Student: The target is the arsenic resistance operon regulator from Gammaproteobacteria: MADLTPVMLCKCLADDTRLSAVMLLSRFGEVCVCDLVSALSLPQSTVSRHLAQLRSCGIVQDRRAGQWVHYRLSETMPDWAFAVISQLTGAAAASRGALLKRAANCC

The starting minibinder is: SNEAEEEYLKQFEVAEKEVESIKSKKEANLFLRILLALLKAEKKYPDDPSLKGIKELAIKYAYRIKKYADEEEFLALINA

Predicted starting complex, target first:
Amino acid sequence: MADLTPVMLCKCLADDTRLSAVMLLSRFGEVCVCDLVSALSLPQSTVSRHLAQLRSCGIVQDRRAGQWVHYRLSETMPDWAFAVISQLTGAAAASRGALLKRAANCC
Amino acid sequence: SNEAEEEYLKQFEVAEKEVESIKSKKEANLFLRILLALLKAEKKYPDDPSLKGIKELAIKYAYRIKKYADEEEFLALINA
């Protein structure tokens, strides 16, 4: 896997679903794929495809616990990448508030 | 060092291809918002070699995708 670059991070996050998923993980830590599907209100196959893209970019990692798959932000992301995501998560309260409100009710 | 220079050149090649693929307003506007977050994060990590020259690159790419983006999103980045 190629190293994550600043422009690659920006390109990988330039999708409503991928950005929303990353913001949920940033706020709530490790989240089961079922809860991500519920919070995003999209078909599971769609959410799984976007999570696979984020994993390929090196932004998220998965962990299996039996039949359950959990996602979290990749522990190997550089500090600047975490800072970008943190900045986006804070700013998103104004534009994606309904998503964050739904996720808070699930968690 | 030669490692830092090599990483910088590698970022150029990959970045050019990824930015060329941005052809929709939705993607362009999101890309600009994320570039803005990157510039804010860069201020916290001014010596990180991965971020060398990133402000100049962000401006270059903003102009390249300007025709697909909302004017306010473009101006927010340029004035950042």

Tutor: Every structure and binding outcome here is predicted rather than measured.

Student: The binder's Glu18, in helix 1, touches target Lys11, and its loop residue Leu51 touches target Pro6 and Trp80. What do E18K and L51A do?

Tutor: Together they are expected to hurt. Lys18 hydrogen-bonds to the backbone of target Ala14, while Ala51 keeps only Trp80. Lost packing or a positive charge near Lys11 could be responsible.

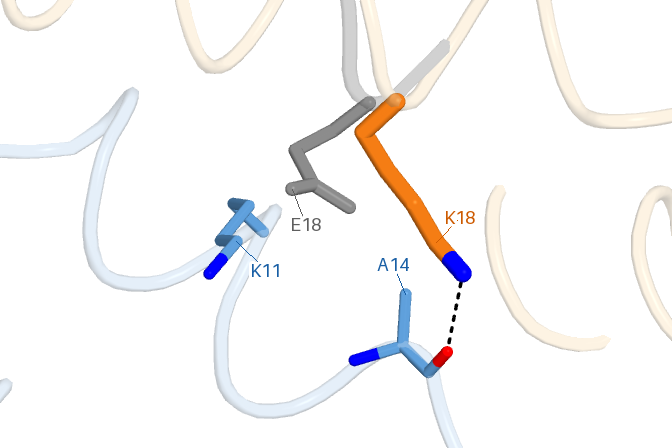
E18K is shown with the old side chain gray, the new one orange, and target Lys11 and Ala14 blue. Each close-up shows one of several predicted models, with close polar atoms joined by dashes; the description keeps to bonds found in a majority of the models.

Student: Ser50, in the binder's loop, rests against target Trp80. What about S50F?

Tutor: Predicted affinity is far lower. Phe50 leaves Trp80 and only grazes target Asp3, Leu4 and Pro6, suggesting that the ring cannot fit where serine sits.

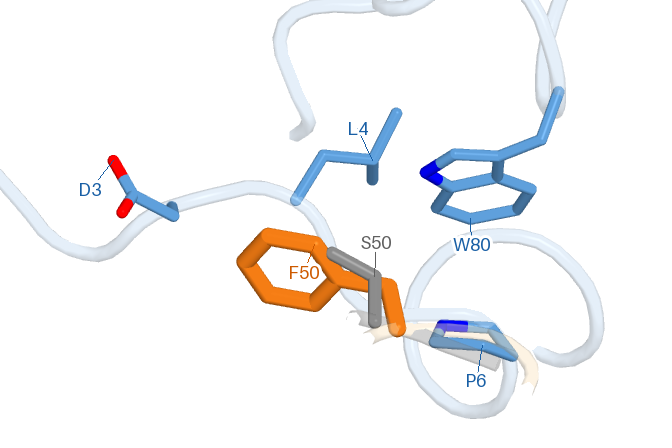
S50F is shown with target Asp3, Leu4, Pro6 and Trp80.

Student: Ala37, in binder helix 2, meets target Gln87 and Leu88. Suppose A37I comes with E18Y, beside target Lys11?

Tutor: Predicted affinity is about the same. Tyr18 still touches Lys11, and Ile37 adds target Val84. Binder Leu38 loses Val84, however, so the packing may simply be redistributed.

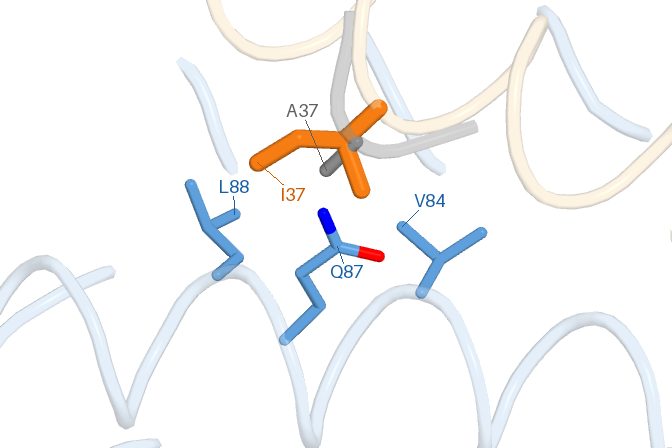
A37I appears beside target Val84, Gln87 and Leu88.

Student: Binder Ile34, in helix 2, sits among target Cys10, Leu13, Ala14 and Leu88. How does I34E fare alongside E18Q?

Tutor: This variant is far less likely to bind, by the model, and gets no reliable placement. Burying a charge in that nonpolar patch is a plausible cause, though the substitutions aren't separated.

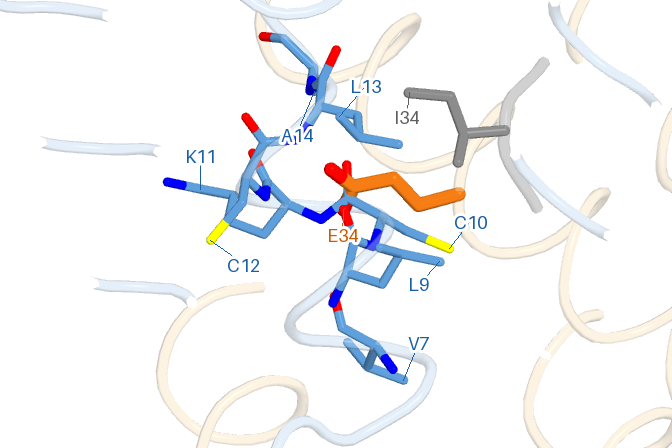
I34E is laid onto the earlier pose, near target Cys10, Leu13 and Ala14.

Student: What if L51S alone replaces the leucine against target Pro6 and Trp80?

Tutor: It is predicted to destabilize the complex. Ser51 makes no lasting target contact, probably being too short and polar to cover those rings.

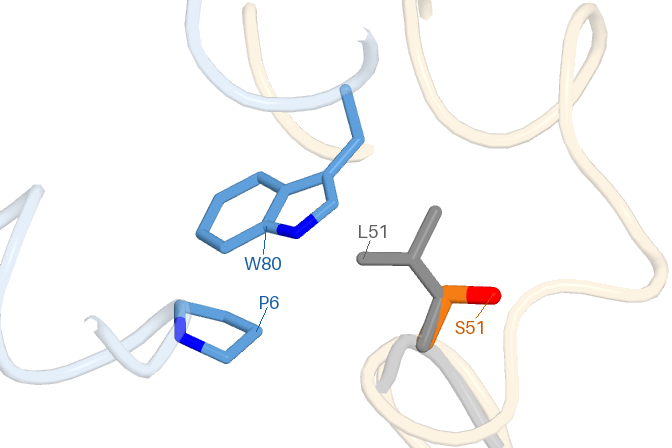
L51S is shown with target Pro6 and Trp80.

Student: Gln11, in binder helix 1, touches target Thr5. How about Q11L with E18Y?

Tutor: Predicted affinity is lower. Tyr18 contacts target Lys11 and Ala14, but Leu11 only brushes target Thr5 and Met8. Since E18Y also appears in a neutral pair, suspicion leans toward losing the polar glutamine.

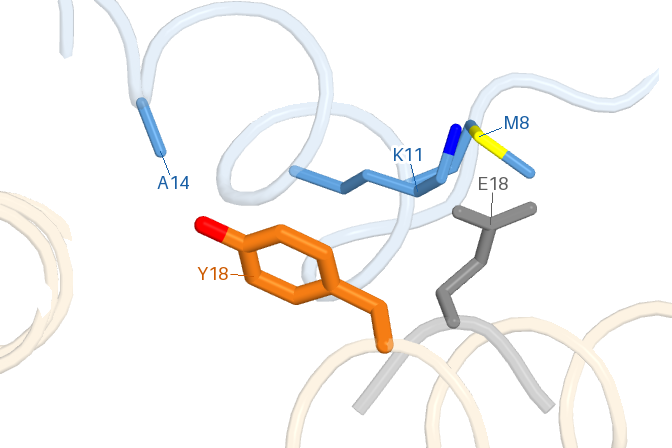
E18Y appears with target Met8, Lys11 and Ala14.

Student: Leu30, in binder helix 2, lies across target Ala14, Asp15 and Asp16. What does L30A do?

Tutor: It is expected to hurt. Ala30 has no consistent target contact, apparently lacking the reach in this design.

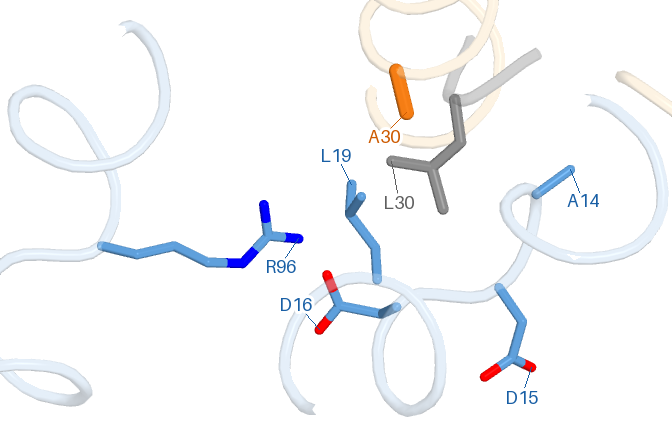
L30A is shown near target Ala14, Asp15 and Asp16.

Student: Ser21, in binder helix 1, hydrogen-bonds to target Lys11. And S21E?

Tutor: The model finds binding about equally likely. Glu21 forms a salt bridge with Lys11, perhaps just trading one polar interaction for another of similar worth.

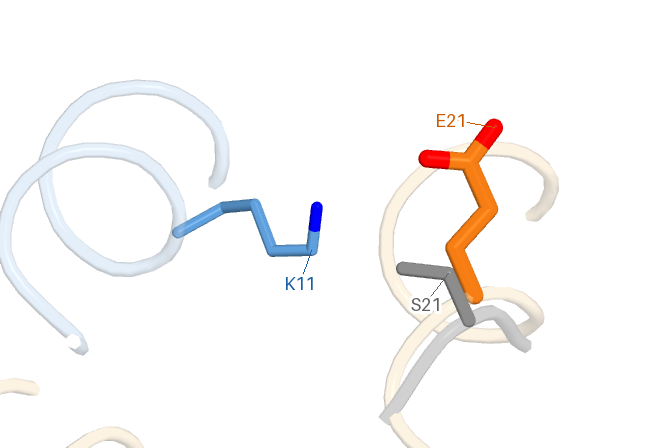
S21E appears beside target Lys11.

Student: The binder's loop residue Ile22 touches target Lys11, and its helix 2 residue Leu38 contacts target Pro6, Cys10, Trp80 and Val84. What of I22Q with L38F?

Tutor: The pair is predicted to destabilize the complex. Phe38 keeps those partners and adds target Leu9, but Gln22 loses its contact, and binder Ala15 and Glu18 lose theirs. The larger ring may displace helix 1, or Ile22 may be missed.

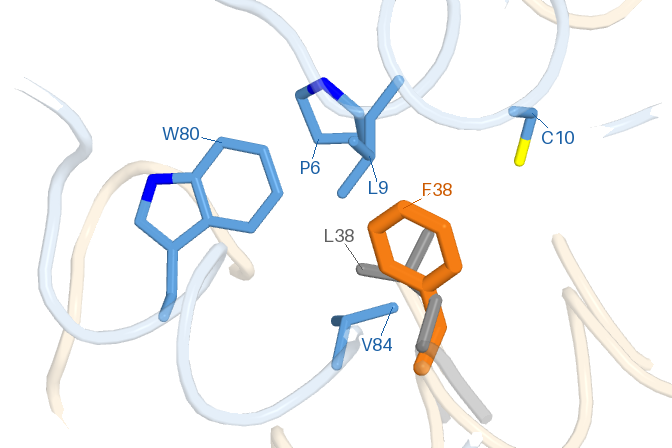
L38F is shown among target Pro6, Leu9, Cys10, Trp80 and Val84.

Student: So we still have the starting sequence. Its Ala15, in helix 1, touches target Val7. What happens with A15L?

Tutor: Predicted affinity is far higher, and this becomes the working design. Leu15 reaches target Cys10 as well as Val7, probably filling nonpolar space that alanine leaves empty. Nearby, binder Tyr8 and Val14 meet target Val7 and Lys11 respectively, and binder Gln11 hydrogen-bonds to target Thr5.

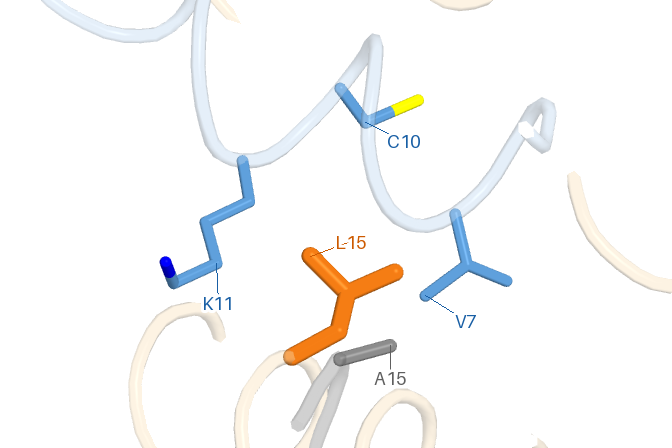
A15L appears with target Val7, Cys10 and Lys11.

Student: And if L15K replaces that leucine against Val7 and Cys10?

Tutor: Binding becomes far less likely, by the model. Lys15 finds no stable partner, the binder shifts, and its Tyr8 contact and Gln11 hydrogen bond disappear. This patch seems to need nonpolar bulk, which a charged chain supplies poorly.

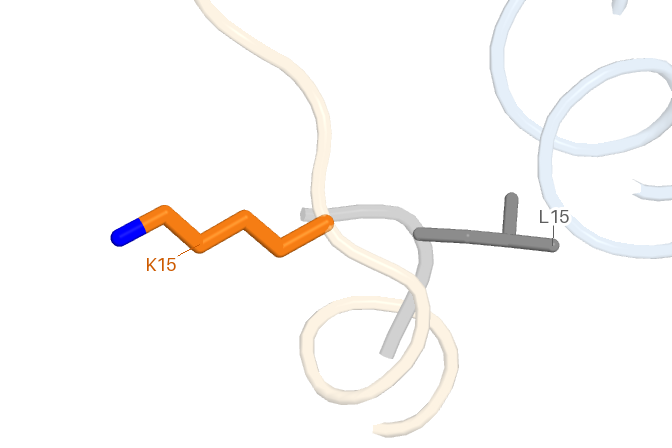
L15K is shown with the old binder laid onto the new pose and no target residue close enough to draw.

Student: In the working design, Gln11 bonds to target Thr5 and touches Val7 and Met8, while Leu30 touches target Ala14 and Asp15. What about Q11L with L30M?

Tutor: That combination is expected to hurt. Met30 adds target Leu19, but Leu11 keeps only Met8. Leucine's side chain cannot make the hydrogen bond, which may explain the cost.

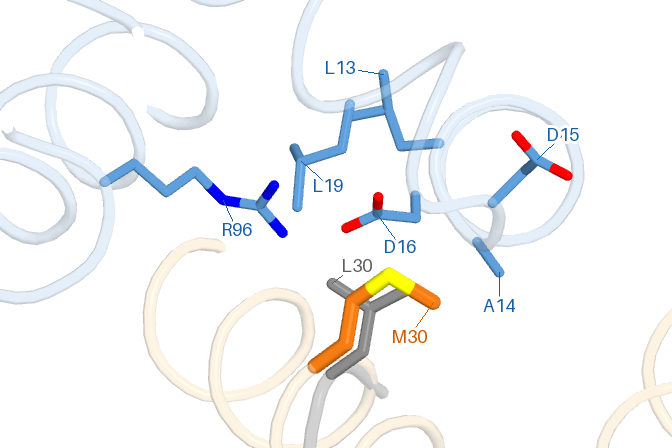
L30M is shown near target Ala14, Asp15 and Leu19.

Student: Binder Tyr8 touches target Val7, and binder Leu38 still spans target Pro6, Cys10, Trp80 and Val84. How do Y8L and L38V fare?

Tutor: They are predicted to destabilize the complex greatly. Leu8 has no persistent contact, Val38 retains only Val84, and binder Leu15 loses Cys10. Shrinking both side chains probably loosens the packing, though neither can be blamed alone.

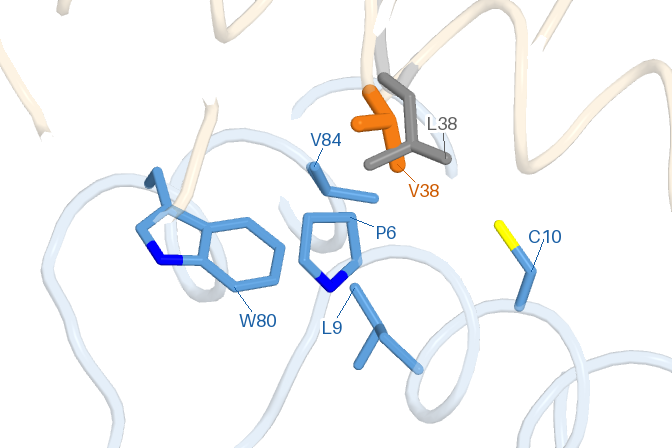
L38V appears among target Pro6, Leu9, Cys10, Trp80 and Val84.

Student: With Leu15 present, what comes of L30A, trimming the leucine against target Ala14 and Asp15?

Tutor: This time predicted affinity is essentially unchanged, and Leu30 stays. Ala30 merely skims target Leu19. Perhaps the packing around Leu15 makes this contact less necessary.

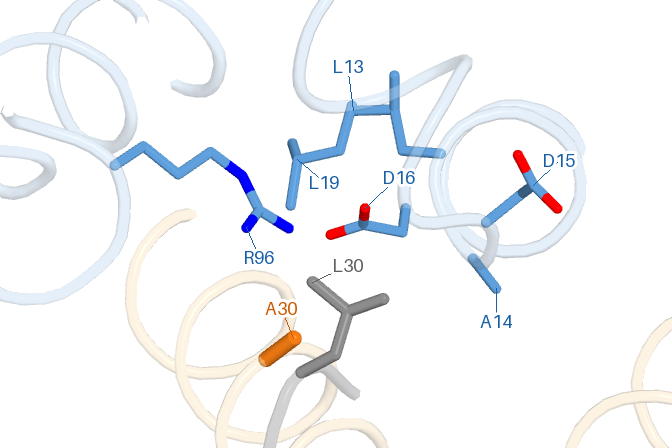
L30A is shown with target Ala14, Asp15 and Leu19.

Student: Binder Ile34 and Leu38 share target Cys10 and reach Leu88 and Trp80 respectively. What do I34Y and L38Q do?

Tutor: The model makes binding far less likely and settles on no trustworthy arrangement. Tyrosine may crowd the site, and glutamine may bury a polar group without a partner.

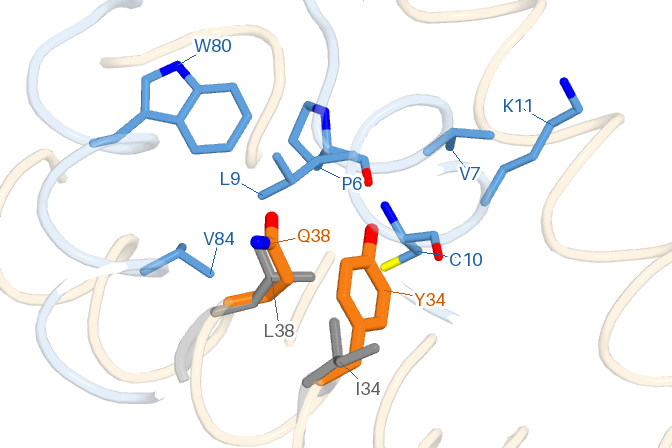
I34Y and L38Q are laid onto the earlier pose, near target Pro6, Cys10, Trp80 and Val84.

Student: Suppose L15A removes the leucine on target Val7 and Cys10, while S50Q replaces the serine on target Trp80?

Tutor: Predicted affinity is lower. Gln50 hydrogen-bonds to Trp80 and the backbone of target Leu4, but Ala15 touches only Val7. The new bonds apparently cannot make up for the leucine.

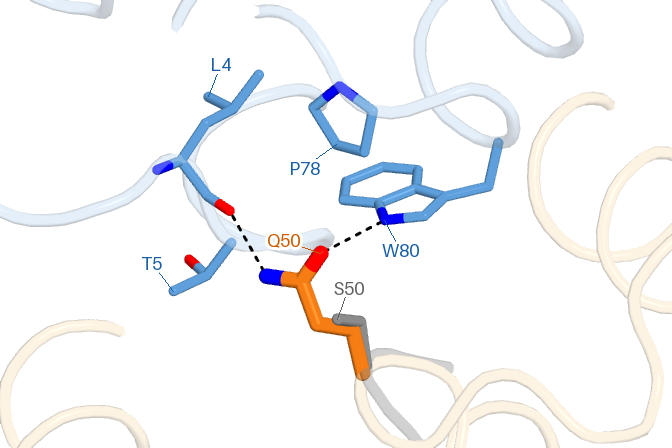
S50Q appears with target Leu4, Thr5, Pro78 and Trp80.

Student: In binder helix 1, Phe12 grazes target Val7 and Val14 rests on target Lys11. What about F12L with V14E?

Tutor: They are expected to help, and both join the working design. Leu12 settles against Val7, while Glu14 keeps the Lys11 contact and adds a salt bridge. Better fit, charge pairing or both could account for it.

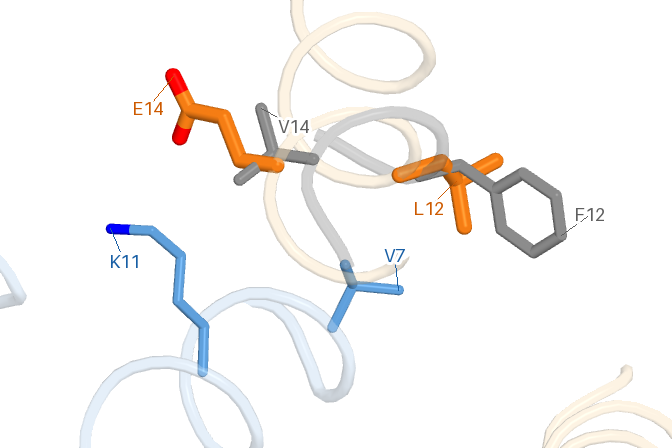
F12L and V14E are shown with target Val7 and Lys11.

Student: Lys40, in binder helix 2, lies against target Gln87. What does K40F change?

Tutor: Predicted affinity hardly moves, so Lys40 stays. Phe40 also touches Gln87, and binder Lys26 gains a salt bridge with target Asp16. Either side chain seems able to supply the Gln87 contact.

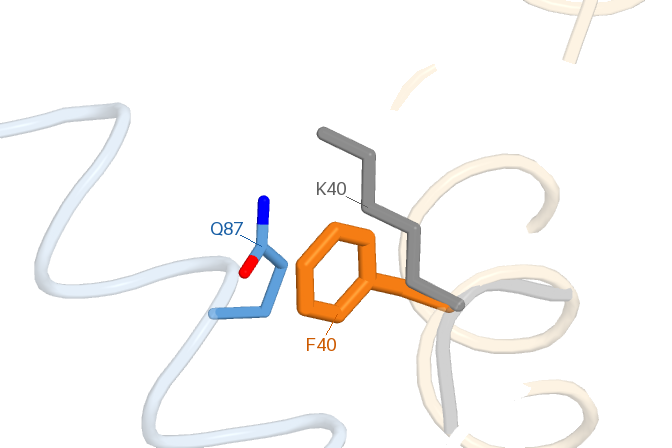
K40F appears beside target Gln87.

Student: Which design comes out best overall?

Tutor: The one carrying F12L, V14E and A15L, with predicted affinity far above the start: SNEAEEEYLKQLEELEKEVESIKSKKEANLFLRILLALLKAEKKYPDDPSLKGIKELAIKYAYRIKKYADEEEFLALINA

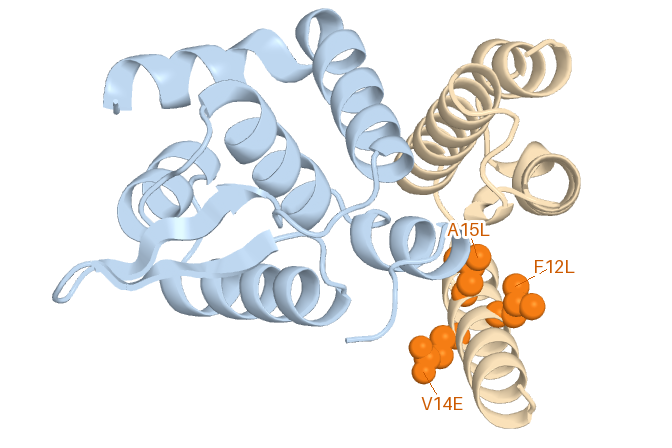
The final complex has the target pale blue, the binder pale orange, and the side chains changed from the start as orange spheres.

Student: So what does this target want from a binder?

Tutor: The predictions favor well-fitted nonpolar side chains at the center: binder Leu15 on target Val7 and Cys10, binder Ile34 among target Cys10, Leu13, Ala14 and Leu88, and binder Leu38 on target Pro6 and Trp80. Leu15 has the clearest support, since positions 34 and 38 change only in pairs.

Around that core, they favor a small Ser50 and a nonpolar Leu51 beside target Trp80, Gln11 hydrogen-bonding to target Thr5, and Leu12 together with Glu14 facing target Val7 and Lys11. Binder positions 21 and 40 look more tolerant, as does 30 once Leu15 is present.

They argue against lysine at 15, phenylalanine at 50 and a shortened side chain at 51, and, less certainly, against charge or extra bulk at 34 and changes of size or polarity at 38.